Minibinder design against holo-[acyl-carrier-protein] synthase

The target was holo-[acyl-carrier-protein] synthase from unclassified Gammaproteobacteria.

Target sequence: MIYGVGTDICKLSRIESMKSLDAFAEKILSDNEKKIFSSKDETQKIKFLGLQFAAKEAFVKALGTGFKKPMMPNQISVLRNDEGKPIIEFDESIKSFINDLGIKSSHVSLSDDGGYAVAFVILEA

Starting minibinder: MKKIYIDLDGEIIEVPNPFPDSMSEDDAFYAVREYARKNGLLDLPGGDLIVMQIYLEMLEQRAQQ

The predicted pose of the binder on its target:
Amino acid sequence: MIYGVGTDICKLSRIESMKSLDAFAEKILSDNEKKIFSSKDETQKIKFLGLQFAAKEAFVKALGTGFKKPMMPNQISVLRNDEGKPIIEFDESIKSFINDLGIKSSHVSLSDDGGYAVAFVILEA
Amino acid sequence: MKKIYIDLDGEIIEVPNPFPDSMSEDDAFYAVREYARKNGLLDLPGGDLIVMQIYLEMLEQRAQQ
Repeated sequence: MIYGVGTDICKLSRIESMKSLDAFAEKILSDNEKKIFSSKDETQKIKFLGLQFAAKEAFVKALGTGFKKPMMPNQISVLRNDEGKPIIEFDESIKSFINDLGIKSSHVSLSDDGGYAVAFVILEA
Repeated sequence: MKKIYIDLDGEIIEVPNPFPDSMSEDDAFYAVREYARKNGLLDLPGGDLIVMQIYLEMLEQRAQQ
């Protein structure tokens, strides 16, 4: 059963114009995502941040709460499996919170074009 | 009250910063989002990113003081 659906669109030029991409990355990326981020060139960093941020915002929109305690962006990892499919993983600190809501699985799809990054998240209970 | 200035596509937006420096960074994150929700900022195009810009600017401002 669908628990919720969320979507978010991120304008990459706003990320590009930030005073510090590293400060933004520090607040929104998990440790595993920071490893991926650090290997990217500047153009790839902007796109990566846009995709990851959009995915995390779409996730909390699908949750129906937004980012309220205990949810922080860096507790959510948006990674790729061996086939390159985007997947969502949770930090241990929020796993029981997610389970207590009755969420059994999560799905994410990402795309970017024309200076925008977009994410769609579906949560199943 | 201190002010935060955000550049939105070339337009400078002034936002009040009522949050004490003693507030933890995590608590400040939630407080800024609640302020944004109450004031309709999350409803703007790209509102979630605008809110993040406000948060990061608030943290930078308190680090300089």

All structures were modelled, and each substitution's effect on binding was computed rather than measured.

Step 1 was L49->R, in the binder's second helix, where the leucine lay against target R14, I15, M18, F24 and F53. Predicted binding was much weaker. The arginine still reached target R14, I15 and F53 but lost M18 and F24. A positive charge was probably ill suited to this largely hydrophobic patch, especially beside the target's own R14.

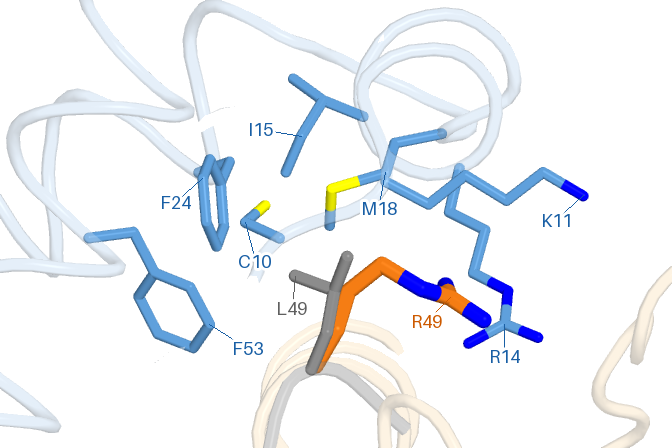
L49->R beside target R14, I15, M18, F24 and F53, with the old side chain in gray, the new one in orange and target residues in blue. In every panel, a dashed line is a polar contact in that particular model; the text counts only contacts that most of the models share.

Step 2 made E25->R + F29->Y in the first helix. The glutamate had formed a salt bridge with target K27, and the phenylalanine had rested on target F67, M72 and P73. The variant ranked lower. Binder R25 found no stable partner, while Y29 kept the old ring's contacts and added target K27. Either the charge reversal or the new hydroxyl among nonpolar groups could have been responsible.

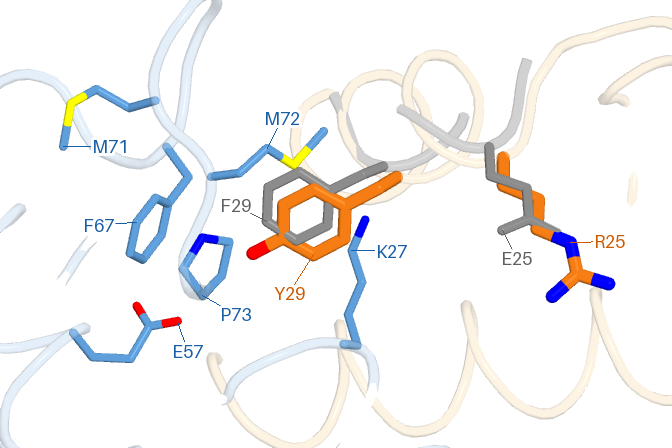
E25->R + F29->Y with target K27, F67, M72 and P73.

Step 3, D26->Y, replaced a first-helix aspartate that touched target M72. It was predicted to impair binding. The tyrosine reached both K69 and M72 of the target, but binder Y30 lost contact with target M71. The larger side chain may have disturbed the fit against this target loop.

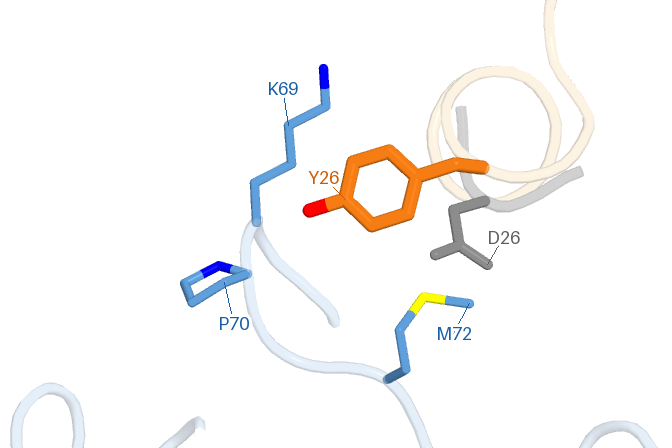
D26->Y near target K69, P70 and M72.

Step 4 was R33->I, at a first-helix arginine that paired with target E57 and leaned on target F67. Predicted binding was essentially unchanged, and the starting sequence remained the working design. Isoleucine kept the F67 contact without the salt bridge. The ion pair may have contributed little, or its loss may have been offset by new contacts from binder L56 and L59.

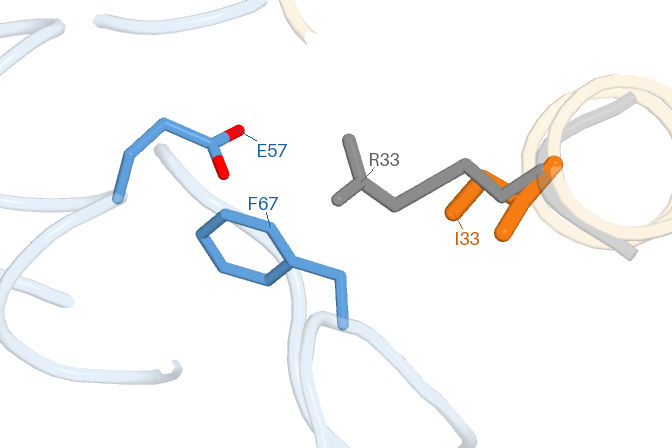
R33->I with target E57 and F67.

Step 5 combined R33->A + M52->F, changing the same arginine and a second-helix methionine that sat among target F24, K27, I28 and F53. Predicted binding was reduced. The alanine only grazed target F67, which also lost its contact with binder Y30, and the phenylalanine exchanged target K27 for P73. Since the salt bridge had been dispensable in step 4, thinner cover over F67 or a rigid ring replacing the flexible methionine seemed likelier causes.

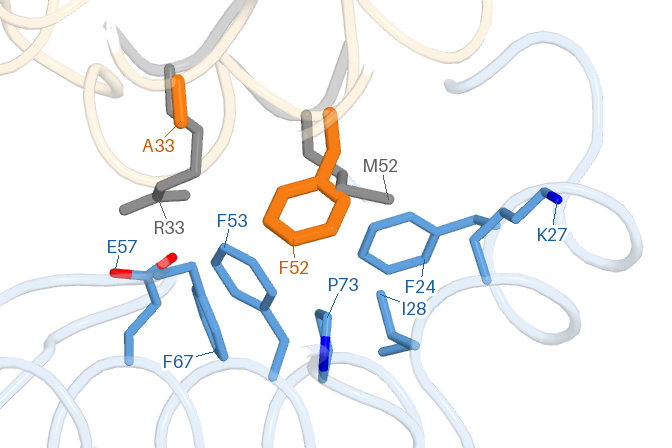
R33->A + M52->F with target F24, K27, I28, F53, E57 and F67.

Step 6 was P45->Q + L59->A. The proline, in a binder loop, had only brushed target R14, and the leucine, in the second helix, had been similarly marginal against target K27. This pair ranked below the working design. Binder Q45 made a backbone hydrogen bond to target R14, and A59 had no lasting contact. Binder E25 and L56 both lost target K27 while other residues picked it up. That rearrangement, or a looser loop without proline, might account for the drop.

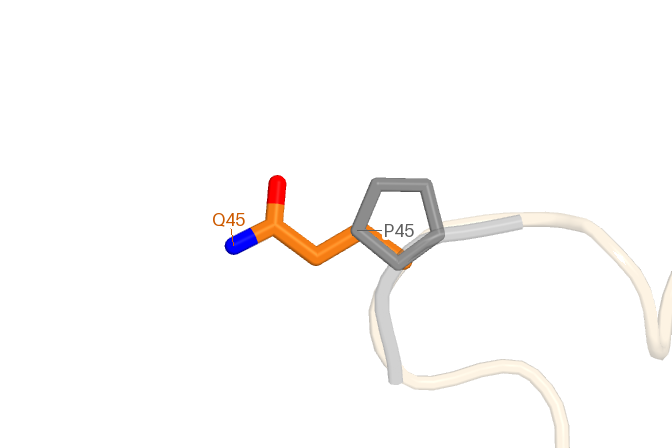
P45->Q, with no target residue near enough to be drawn.

Step 7 made D48->E + L59->F in the second helix. The aspartate touched target F53 and E57 and formed a salt bridge with target K61, though it lay close to the like charges of target D8 and E57; the leucine only skimmed target K27. Predicted binding was weaker. Binder E48 stayed near target E57 but lost K61, and F59 made no consistent contact. The salt bridges of binder R33 and E60 also disappeared. The longer acid may have fitted this charged spot poorly, though its effect was not separated from that of F59.

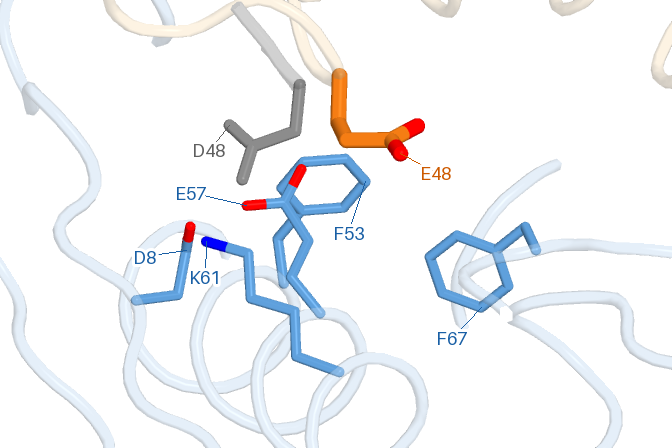
D48->E among target D8, F53, E57, K61 and F67.

Step 8, Q53->K, changed a second-helix glutamine that was only loosely in touch with target R14 and M18. Predicted binding was improved, and the variant became the working design. The lysine hydrogen-bonded to target S17 and to the backbone of target R14, and it lay along target M18. Its length probably let the hydrocarbon portion cover the methionine while the amino group reached oxygens at the end of the target helix.

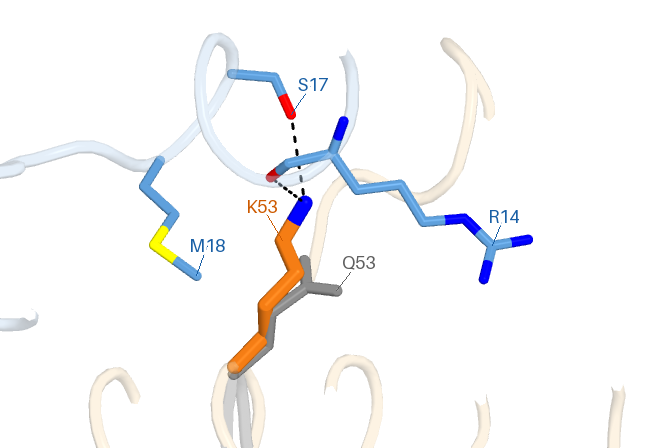
Q53->K with target R14, S17 and M18.

Step 9 was F29->Q, removing the first-helix ring that covered target F67, M72 and P73. The variant ranked far lower, and no reliable binding arrangement emerged for it. A flexible polar amide probably could not replace a flat, nonpolar ring on this hydrophobic surface.

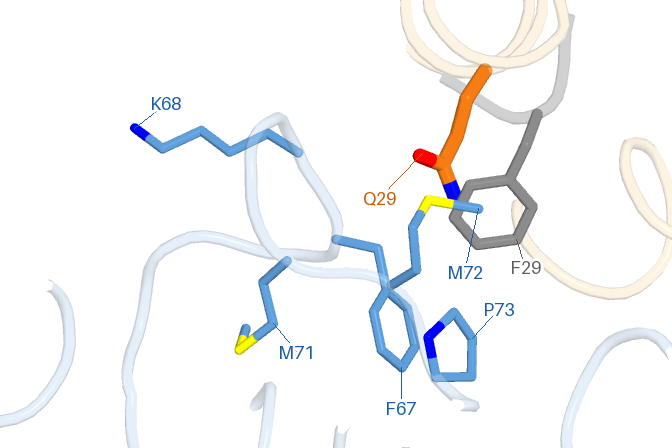
F29->Q with target F67, M72 and P73.

Step 10, I50->V, shortened a second-helix side chain that rested against target R14. It made no appreciable difference to predicted binding and was not carried forward. Valine scarcely reached the arginine, which suggested that this contact mattered little.

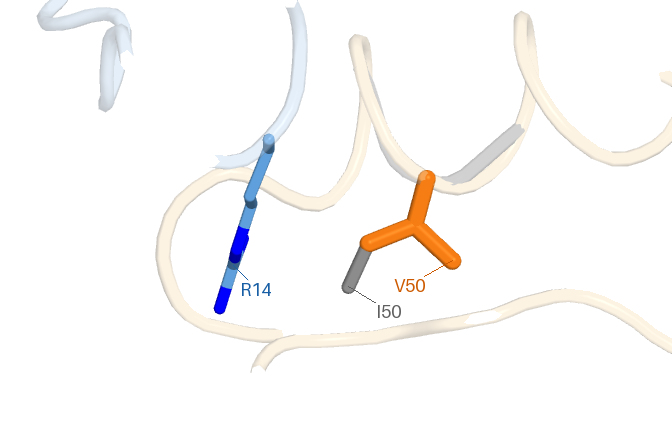
I50->V next to target R14.

Step 11 combined L8->Q + L49->I. Binder L8, in the first strand, touched target R14, while L49 now sat against target C10, R14, I15, M18, F24 and F53. The pair ranked higher, and both substitutions entered the working design. The glutamine kept the R14 contact, and the isoleucine kept every partner except F24. Binder L56 gained target A23, while binder D9 lost its salt bridge to target K11. A polar neighbor may have suited R14, or a branched hydrophobe may have fitted the patch better, but neither was tried alone.

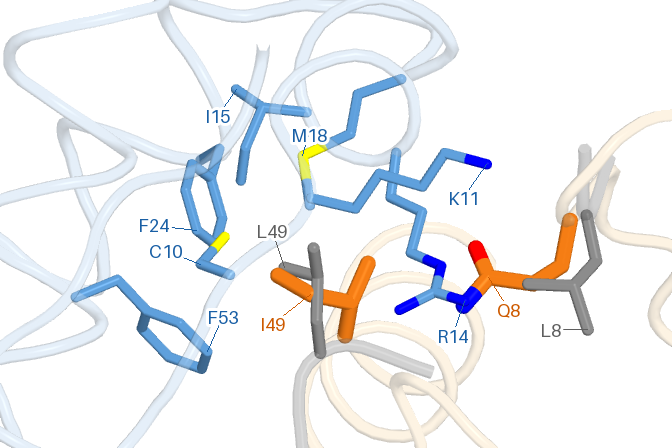
L8->Q + L49->I with target C10, R14, I15, M18, F24 and F53.

Step 12 was A28->L, at a first-helix position with no persistent target contact. Predicted binding was stronger, so the leucine was kept. It did not engage the target either, leaving the gain unexplained by the contacts. Better packing within the binder was one possibility.

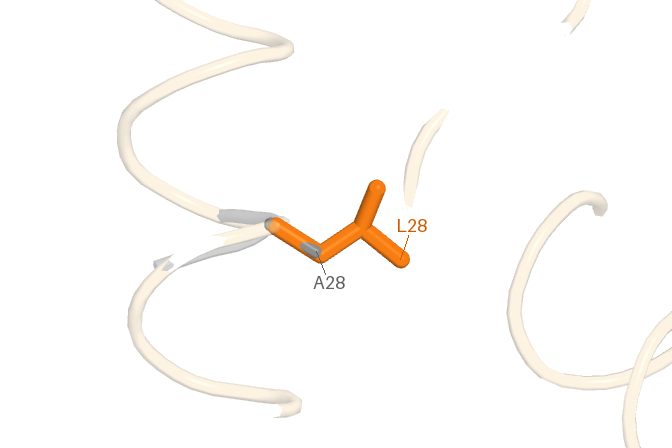
A28->L, with no target residue within drawing range.

Step 13, Q8->E, put an acid in place of the strand glutamine that touched target R14. The design fell far in the ranking. Although glutamate might have been expected to pair with the arginine, it made no stable target contact, and binder M52 lost target I28. Leucine and glutamine had both touched R14, so the charge was the likely problem, but the contacts did not show why the cost was so large.

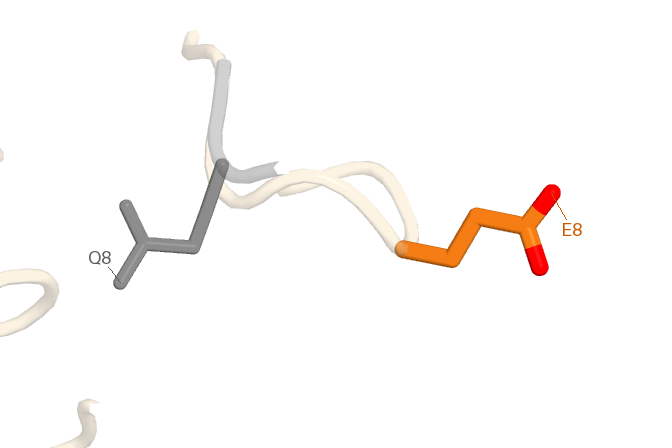
Q8->E, with the old binder laid onto the new pose and no target residue close enough to show.

Step 14 was L56->R, at a second-helix leucine that lay across target A23, F24 and K27. It was predicted to impair binding severely. The arginine kept only a glancing contact with target A23. Binder E25 lost its salt bridge, M52 lost target I28, and K53 lost its hydrogen bond to the target backbone. As at position 49, a nonpolar contact had given way to a positive charge near a basic target residue, which probably unsettled the surrounding interface.

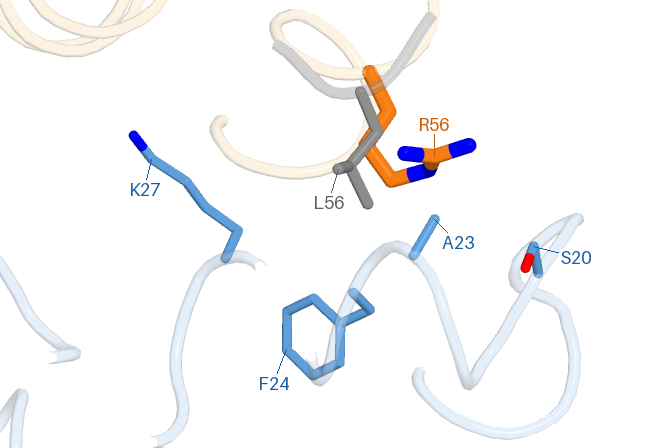
L56->R with target S20, A23, F24 and K27.

Step 15 made Y30->W in the first helix. The tyrosine nestled against target F67, K68, K69 and M72 and hydrogen-bonded to the backbone of target P70 and M71. Predicted binding was about the same, and the working design kept tyrosine. Tryptophan touched target K68, K69, P70 and M72 and preserved the hydrogen bond to M71, although the F67 contact and binder D27's salt bridge to target K69 were lost. Another large ring with a hydrogen-bond donor could apparently do much the same job.

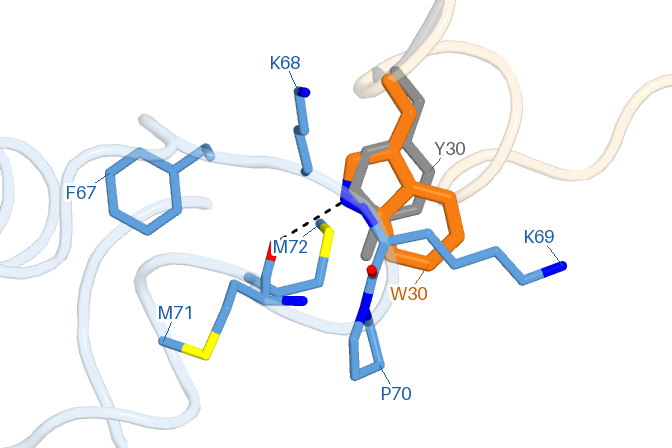
Y30->W against the target loop from F67 to M72.

Step 16, Y30->S, placed a small hydroxyl side chain where the tyrosine had spanned that loop. Predicted binding was greatly reduced. Serine touched only target K68, and further away binder Q8 and D9 stopped packing against target R14 while I49 lost target I15. The serine was presumably too short either to cover the loop or to reach its backbone.

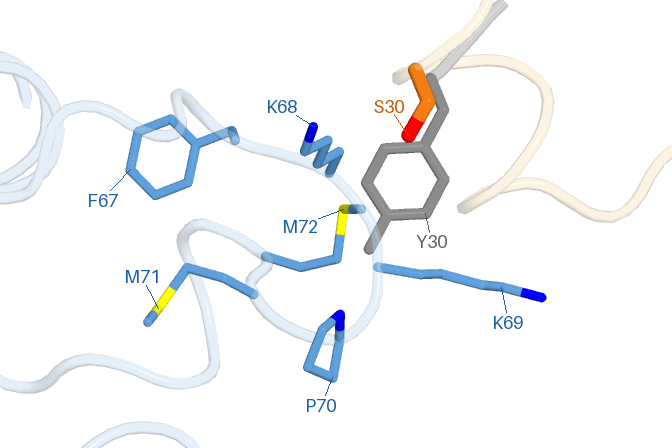
Y30->S with target F67, K68, K69, P70, M71 and M72.

Step 17 was Y30->A + L59->M, changing the same loop-bound tyrosine and a leucine that by now rested on target K27. The variant ranked much lower. Neither new side chain held a target contact, and the binder shifted position, losing the links from its E25, F29 and I49 to target K27, M72 and C10, respectively. Given the serine result, removing the ring could have been enough, though a contribution from M59 could not be excluded.

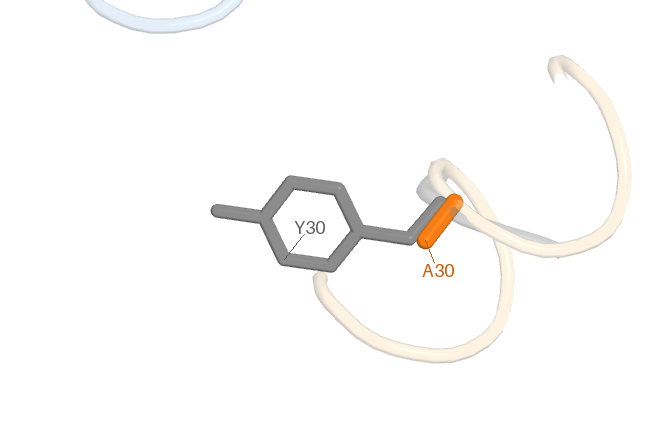
Y30->A, with the old binder laid onto the new pose and no target residue near enough to appear.

Step 18, E60->P, replaced a second-helix glutamate that formed a salt bridge with target K19. Predicted binding weakened sharply. The proline had no regular contact with the target. Besides removing the ion pair, it probably distorted the helix, because proline lacks the backbone NH needed for helical hydrogen bonding.

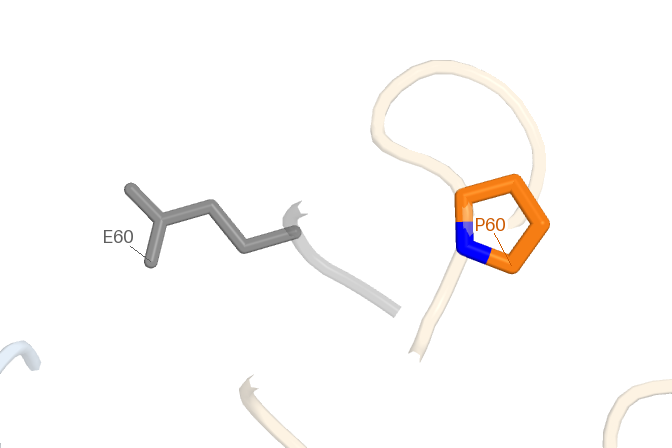
E60->P, with the old binder laid onto the new pose and no target residue in range.

Step 19 was Y30->D, again at the tyrosine that lay along the target loop from F67 to M72. The variant ranked far below the working design and could not be placed on the target with confidence. Despite the nearby target lysines K68 and K69, a short acid seemed no replacement for the ring, and it could not normally donate hydrogen bonds to backbone carbonyls.

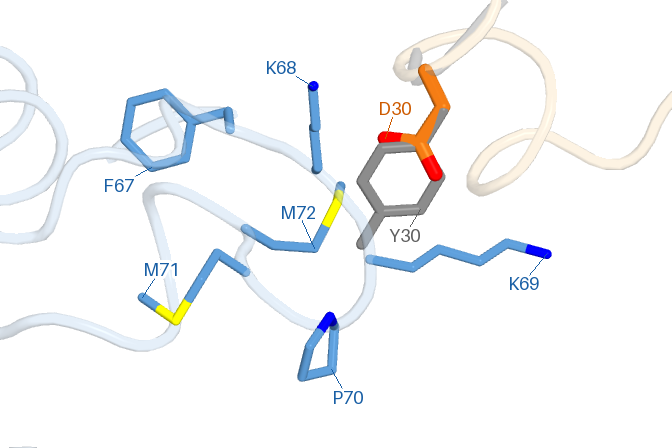
Y30->D laid onto the earlier design's pose, with target F67 through M72.

The best design overall was the one from step 12, carrying L8->Q + A28->L + L49->I + Q53->K. It ranked far higher than the starting sequence, and its interface was predicted with confidence.

Final sequence: MKKIYIDQDGEIIEVPNPFPDSMSEDDLFYAVREYARKNGLLDLPGGDIIVMKIYLEMLEQRAQQ

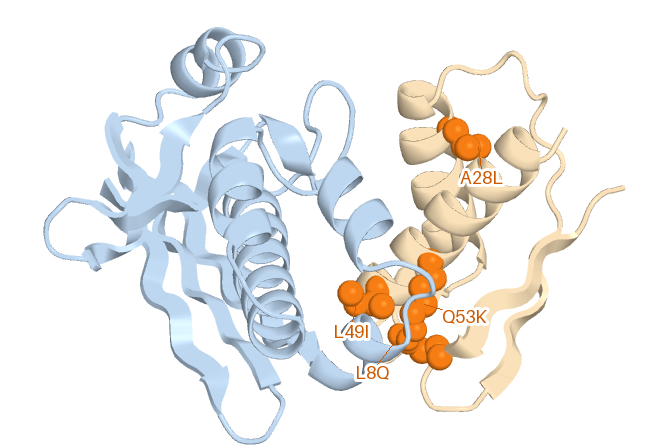
The whole final complex, with the target in pale blue, the binder in pale orange and the side chains that differ from the start as orange spheres.

Overall, the predictions favored a binder that covered two neighboring regions of the target. At the loop from target F67 to P73, they favored phenylalanine at binder position 29 and a large aromatic hydrogen-bond donor, tyrosine or tryptophan, at 30. On the surface formed by target I15, M18, A23, F24, I28 and F53, they favored hydrophobic side chains at binder 49 and 56, with the methionine at 52 retained between them. At the edges, they favored lysine at binder 53 to reach target S17 and the R14 backbone, an uncharged residue at 8, and a helix-compatible residue at 60, where glutamate paired with target K19. Leucine at binder 28 helped without contacting the target, while positions 33 and 50 tolerated isoleucine and valine, respectively. The substitutions to avoid, by these predictions, were arginine at binder 49 or 56, glutamine at 29, small or acidic residues at 30, tyrosine at 26, glutamate at 8 and proline at 60.